# Minibinder edits against Cu-Zn superoxide dismutase

The target is a eukaryotic Cu-Zn superoxide dismutase.

Target sequence: MVKAVAVVRGDSTVKGIVTFEQASESEPTTVSWEISGNDPNALRGFHIHQFGDNTNGCTSAGPHFNPFGKNHGAPEDSERHVGDLGNITTDANGVAKGAKQDSLIKLFGENSILGRTVVVHSGTDDLGKGGHPDSLKTGNAGGRPACGVIGFSS

Starting binder sequence: PSEKLRKFVPDDPIEAAVDHPFSFVILYKQADKKDKKKIYKFAEQAEKNNNEYLREFFKEILEAISQ

Folding the sequences together gives this model.
């Protein structure tokens, strides 16, 4: 069992926590989040980026974590970045709270997400289906109002 | 440029380019003379960033703009 946490924040009102738990490398990773300060009733891109580097805010975190050289997609697609976790949904108060399992992100091995960055974007991820070249790179999810480095937790 | 494209020219040119690289290049190529000059300056400023990832990223953006 490995547990990890990211404190998501930035130069914005968006803030919160994202937790990760994985029993073993062969089991899916459970991702949980509670993030506030967003627009109400919105979809927001939710991705793991390659670098745990916050030296230029969230932009220095680099591109989506993509160790297998794939195009951007939805979490359920076979063609996706490892970091492609789709959208989170905010409620009427601008709070996103939820959990899901993912089979591609890992807390074990050479492609572990530990030490990388989770980013909550300012717009909606088109899941690679927007019909634009940026759709296959970033999902047109907008900027990076908040992010956090993923570290070990107790 | 269209109103849809104008929303990709925010106050932070680094953020605009890293999150919408193809739209950023299109804005530069299709912008009127005033906006083209502004976008070009943002791309040059971003290239001079001390962060190695951002420096290399913006070398590629400027190359794409010049094609």
């Amino acid at each position: 069992m490995v547990k990890a946490v990211a404190v998501v924040r930035g130069d914005s009102t968006v803030k919160g926590i994202v937790t990760f738990e994985q029993a073993s490398e062969s089991e899916p990773t459970t991702v949980s989040w509670e993030i506030s300060g967003n627009d109400p009733n919105a979809l927001r891109g939710f991705h793991i980026h390659q670098f745990g580097d916050n030296t230029n805010g969230c932009t220095s975190a680099g591109p989506h974590f993509n160790p297998f050289g794939k195009n951007h997609g939805a979490p359920e697609d076979s063609e996706r970045h490892v970091g492609d976790l789709g959208n989170i949904t905010t409620d009427a108060n601008g709070v996103a709270k939820g959990a899901k399992q993912d089979s591609l992100i890992k807390l074990f091995g050479e492609n572990s997400i530990l030490g990388r960055t989770v980013v909550v974007h300012s717009g909606t991820d088109d899941l690679g289906k927007g019909g634009h070249p940026d759709s296959l790179k970033t999902g047109n999810a907008g900027g990076r109002p908040a992010c956090g480095v993923i570290g070990f937790s107790s | 440029p269209s109103e849809k494209l104008r929303k990709f020219v925010p106050d932070d040119p680094i953020e605009a380019a890293v999150d919408h690289p193809f739209s950023f290049v299109i804005l530069y190529k299709q912008a009127d003379k005033k906006d083209k000059k502004k976008i070009y300056k943002f791309a040059e400023q971003a290239e001079k960033n001390n962060n190695e990832y951002l420096r290399e990223f913006f070398k590629e953006i400027l190359e794409a703009i010049s094609q």

All structures and binding outcomes are predictions from modeled complexes, not measurements.

## 1. A16F+D19Y+F22D+L62E

In silico, this candidate's affinity declines sharply relative to the starting design, and no reliable complex emerges. Binder A16 and L62 have no steady target contacts to lose. D19Y, however, removes a salt bridge to target R144, and F22D puts an acid where a ring lay against target P133, D134 and K137. Either could contribute.

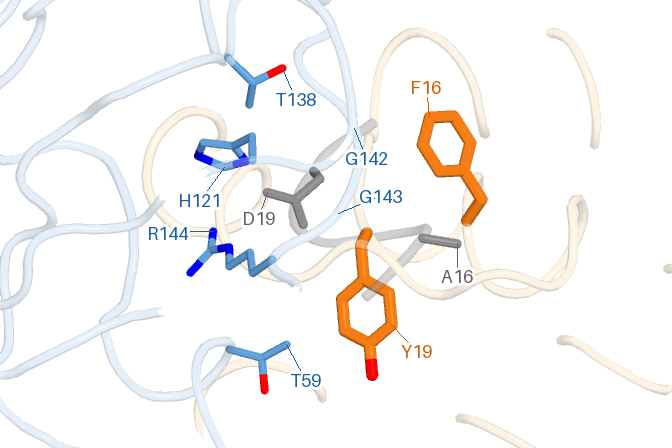
D19Y and A16F overlaid on the earlier pose near target T138, G142 and R144, with old side chains gray, new ones orange and target residues blue. The close-ups each come from a single predicted structure, whose polar contacts are dashed; a bond that most other predictions lack is treated as absent in the text.

## 2. P21R

According to the prediction, P21R makes the binder far worse at holding the target, leaving its placement uncertain. Binder P21 only grazes target D134 and T138, so lost contact explains little. Proline's rigidity may instead shape the start of helix 3.

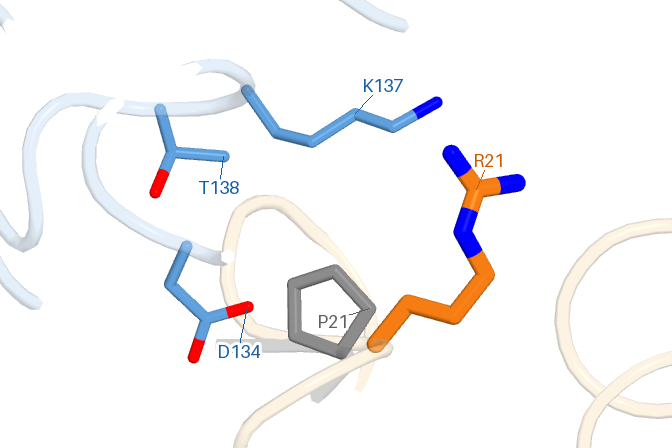
P21R overlaid on the earlier pose near target D134, K137 and T138.

## 3. F22V+S23T+I26T+N51S

Predicted binding deteriorates after these edits, and the binder docks differently. Binder positions 22 and 23 lose their hold around target D134, while position 26 still lacks steady contact. Binder N51's hydrogen bonds to target D53 and T55 give way to S51 brushing target T124. No single edit can be blamed.

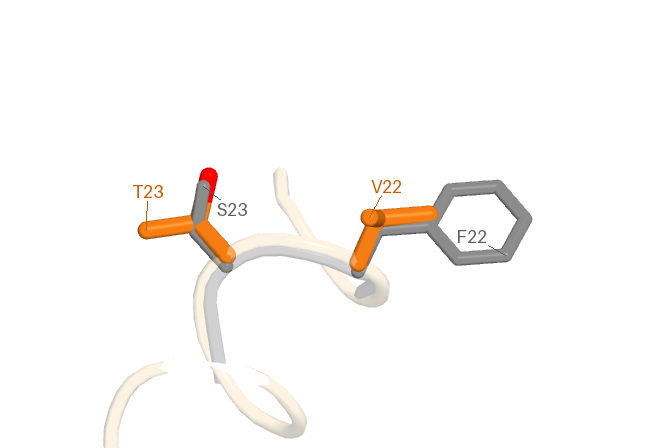
F22V and S23T, with the old binder overlaid on the new pose and no target residue close enough to draw.

## 4. I26E

Carrying I26E, the binder forms a stronger predicted interaction than the running best, and the edit is kept. Neither residue at this helix 3 position touches the target steadily, so direct contacts do not explain the gain.

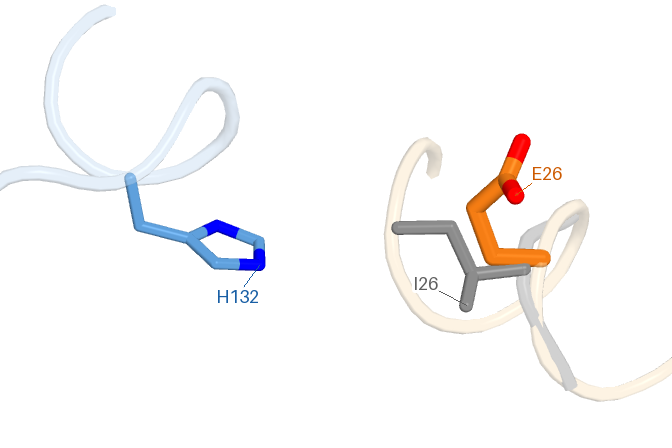
I26E near target H132.

## 5. Y53W

With Y53W, the binder is expected to bind about as before, and the edit is not adopted. Both side chains, on binder helix 5, rest against target F51, G62 and P63. This patch appears to accept either aromatic without rewarding the larger one.

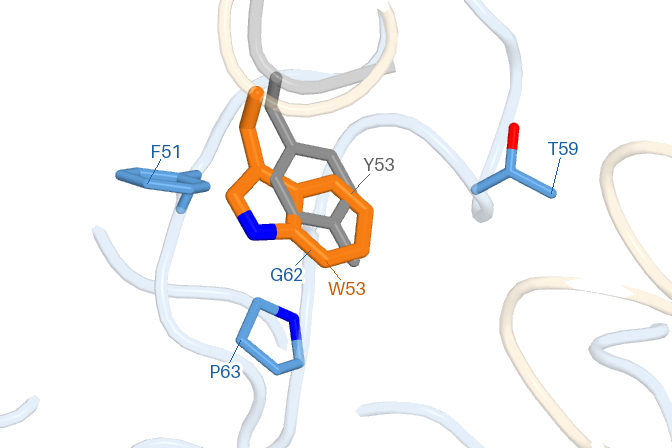
Y53W beside target F51, T59, G62 and P63.

## 6. I14K+E15D+D19H+Y53F

Of the running best and this candidate, the better predicted binder is the running best by far, with the candidate finding no dependable pose. On binder helix 2, I14K places a charge at target T59, E15D shortens a side chain that reaches the backbone of target R144, and D19H removes R144's salt-bridge partner. Y53F retains an aromatic ring, but its individual effect is unknown.

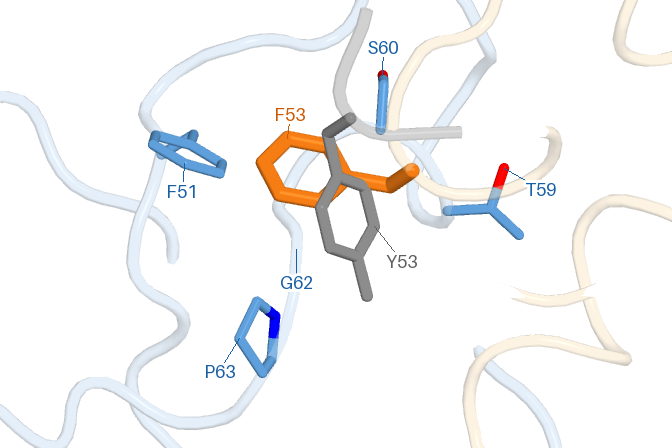
Y53F overlaid on the earlier pose near target F51, G62 and P63.

## 7. D19Q

In silico, the D19Q candidate's affinity falls far below that of the running best, and its docking becomes uncertain. Binder D19 sits against target G142, hydrogen-bonds through its backbone to target T138 and forms a salt bridge with target R144. Glutamine is polar but neutral and longer, which suggests that aspartate's charge, its short reach or both are needed.

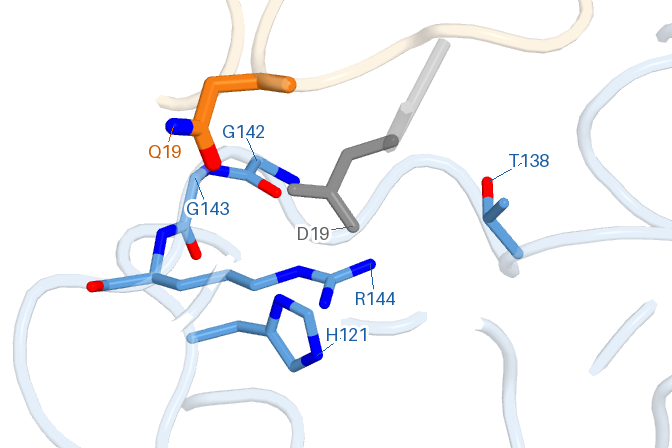
D19Q overlaid on the earlier pose near target T138, G142 and R144.

## 8. I14E+E15K+P21A+L54W

According to the prediction, these edits leave the binder much less able to hold the target, with no convincing complex. I14E makes the contact with target T59 charged, and E15K brings a positive charge toward target R144. P21A removes the proline against target D134, while L54W adds bulk at target N56. Their effects cannot be separated.

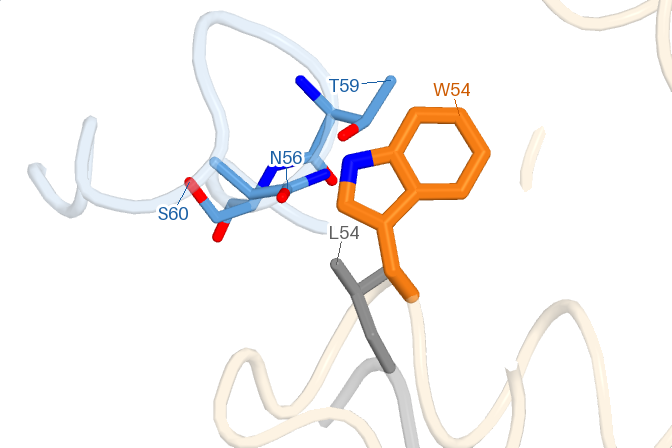
L54W overlaid on the earlier pose near target N56, T59 and S60.

## 9. P21L+F22I+S23G+A64K

Modeled binding deteriorates severely after these edits, and the pose is unresolved. Binder residues 21 to 23 normally meet target H132, P133 and D134. The candidate gives up their proline, aromatic ring and hydrogen-bonding hydroxyl together, plausibly loosening the start of helix 3. Binder A64 has no steady contact beforehand.

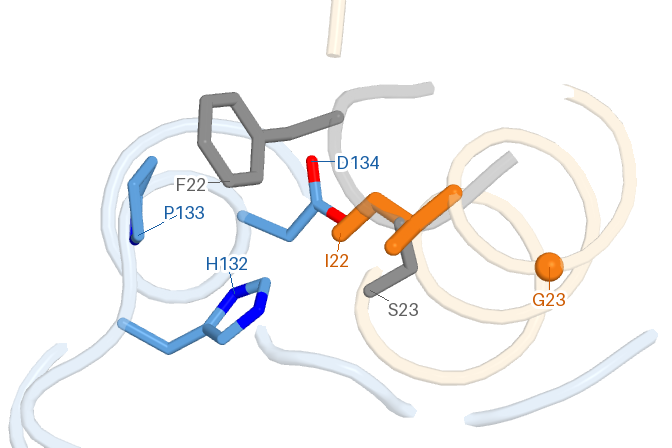
F22I and S23G overlaid on the earlier pose near target H132, P133 and D134.

## 10. D19V+F22L+S23Q+N49D

Carrying these edits, the binder forms a far weaker predicted interaction than the running best and cannot be placed reliably. Binder V19 cannot form a salt bridge with target R144. F22L and S23Q reshape the side chains facing target H132 to D134, and N49D alters a loop residue that hydrogen-bonds to target N56. The missing aspartate is a likely contributor, given candidate 7.

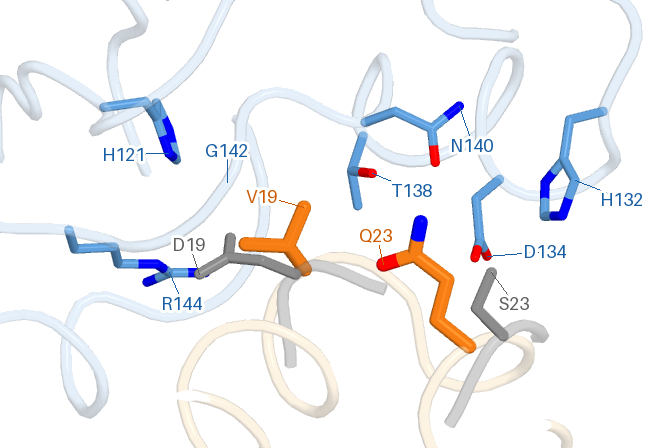
D19V and S23Q overlaid on the earlier pose near target H132, D134, T138 and R144.

## 11. V18I

With V18I, the binder is predicted to bind more tightly, and the edit joins I26E in the running best. On binder helix 2, isoleucine keeps valine's contact with target T59 and also reaches target R144, so the extra carbon may improve the fit. Binder F22 meanwhile shifts from target H132 toward D134 and K137, and binder S23 loses its hydrogen bond to H132.

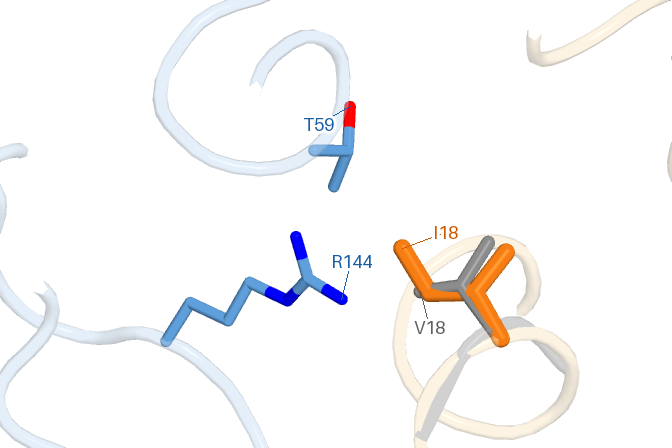
V18I beside target T59 and R144.

## 12. E15V+D19I+F22Y+S23N

Between this candidate and the running best, the prediction strongly favors the running best, and the candidate has no settled pose. E15V and D19I replace both binder acids at target R144 with nonpolar side chains unable to hydrogen-bond there. F22Y and S23N also alter the residues facing target D134, so the loss cannot be assigned to one site.

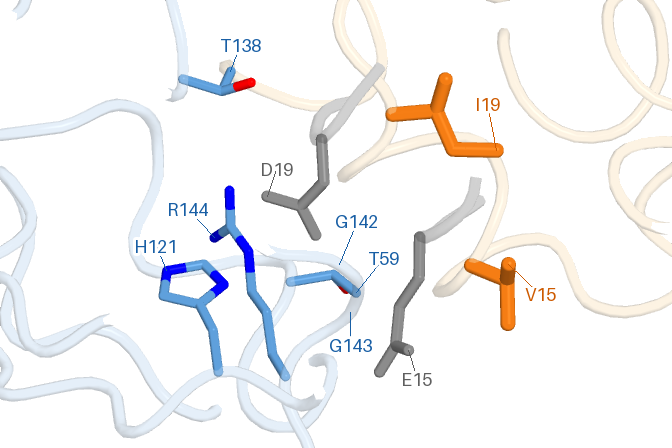
D19I and E15V overlaid on the earlier pose near target T59, T138 and R144.

## 13. F22V

In silico, the F22V candidate's affinity declines relative to the running best. Binder V22 keeps the contacts with target P133, D134 and K137, including the backbone hydrogen bond to D134, and adds target H132. Binder N51 loses contact with target S60. These changes do not clearly explain the decline, though valine may cover the patch less fully than a flat ring.

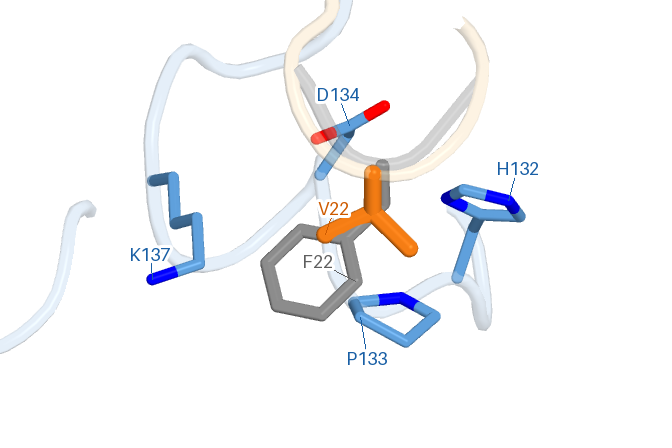
F22V beside target H132, P133, D134 and K137.

## 14. Q45K

According to the prediction, Q45K makes the binder no better or worse at holding the target, and it is not retained. Neither side chain at this helix 4 position has a steady target contact, consistent with the added charge mattering little.

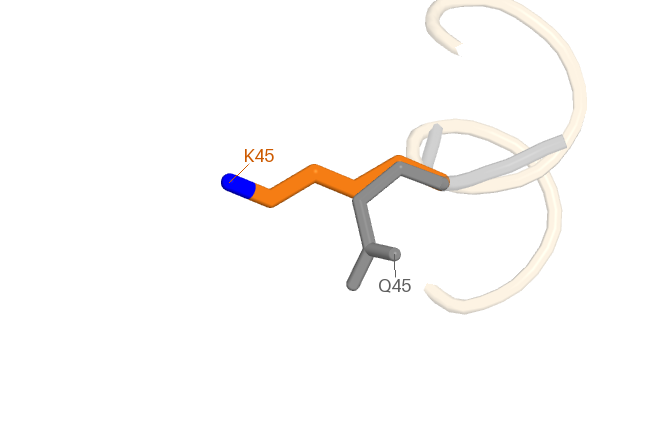
Q45K, with no target residue close enough to draw.

## 15. F22Y+E26S+Y53T+L54M

Computed binding deteriorates sharply after these edits, and no trustworthy pose remains. Y53T removes the binder's ring from target F51, G62 and P63, while L54M changes the neighboring contact with target N56 and T59. F22Y adds a hydroxyl near target P133, and E26S discards an earlier favorable edit. Losing the aromatic at binder position 53 is plausibly costly, but is not tested alone.

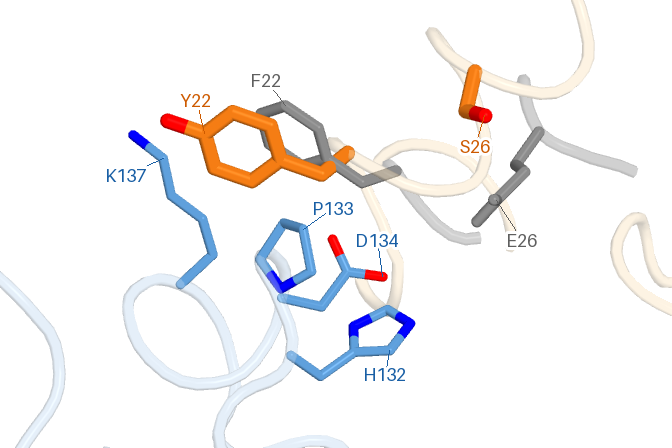
F22Y and E26S near target H132, P133, D134 and K137.

## 16. H20Y

Carrying H20Y, the binder forms a predicted interaction that roughly matches that of the running best, which stays unchanged. Both binder loop residues lie against target N140 and G142 and hydrogen-bond to the G142 backbone. Tyrosine also bonds to the N140 backbone without evident benefit, suggesting that either polar ring suffices.

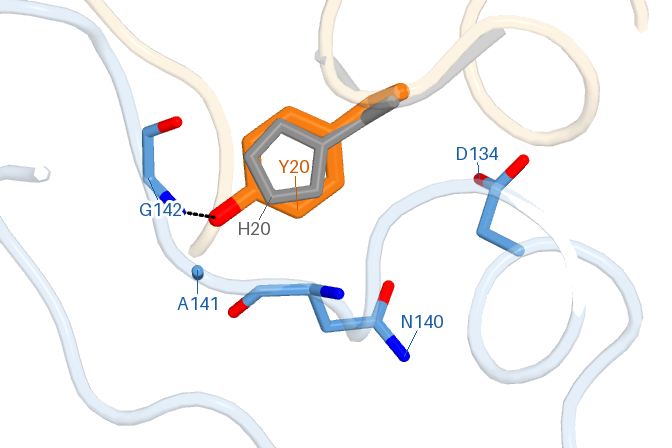
H20Y beside target N140, A141 and G142.

## 17. P10L+I14M+A31L+A64K

With these edits, the binder is predicted to bind far more tightly, and all four are carried forward. Only binder M14 touches the target steadily, resting on T59 as isoleucine did. Elsewhere, binder F8 gains contact with target G142, and binder F22 and S23 regain target H132. F22 loses its packing against target D134 and K137, and binder N51 leaves target S60.

A subtle reseating of the binder may underlie the gain, but no edit can be credited individually. A64K also occurs in candidate 9, showing how little a group's outcome says about one member.

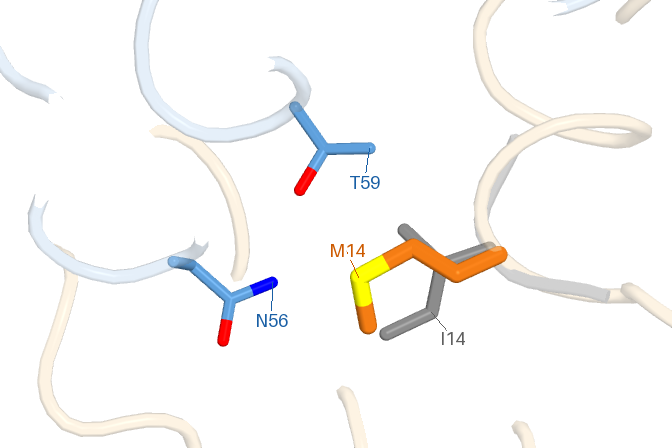
I14M beside target N56 and T59.

## 18. F8N+P21Y+F22Y+L54H

Of the running best and this candidate, the running best is by far the better predicted binder. Binder N8 loses phenylalanine's contact with target G142, and binder H20 loses a hydrogen bond to target N140. Binder Y21 gains a backbone hydrogen bond to target D134, both new tyrosines reach target K137 as position 22 leaves target H132, and binder H54 adds target S60 alongside N56. The new contacts evidently do not compensate, perhaps because the proline and nonpolar packing matter more.

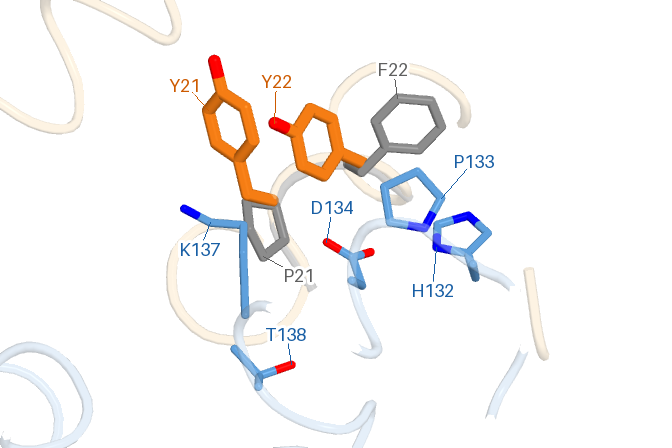
F22Y and P21Y beside target H132, P133, D134, K137 and T138.

## Final design and target preferences

The best design overall is candidate 17, carrying P10L+I14M+V18I+I26E+A31L+A64K. It has a confidently modeled interface and is predicted to bind far better than the start.

Final binder sequence: PSEKLRKFVLDDPMEAAIDHPFSFVELYKQLDKKDKKKIYKFAEQAEKNNNEYLREFFKEILEKISQ

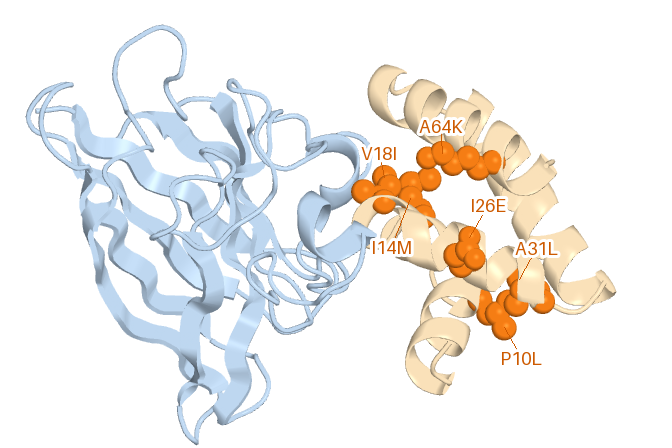
The final complex, with the target pale blue, the binder pale orange and side chains that differ from the start as orange spheres.

The predictions favor a short acid at binder position 19, paired with target R144 and flanked by binder E15 at that arginine's backbone. They also favor binder P21, F22 and S23 against target H132 to D134, supplying rigidity, a ring and a small hydrogen-bonding side chain. D19, P21 and F22 have support from single edits, whereas E15 and S23 are changed only in groups.

Binder position 20 accepts histidine or tyrosine at target N140 and G142, and position 53 accepts tyrosine or tryptophan at target F51, G62 and P63. Nonpolar side chains appear to suit binder positions 8, 14 and 54, at target G142, T59 and N56 respectively, and binder N51 hydrogen-bonds to target D53. Isoleucine is favored over valine at binder position 18, although its contacts do not persist in the final model. Glutamate is favored at position 26 despite having no steady contact.

The predictions argue against replacing binder D19 or P21, shrinking F22 to valine, or changing several of these interface residues at once.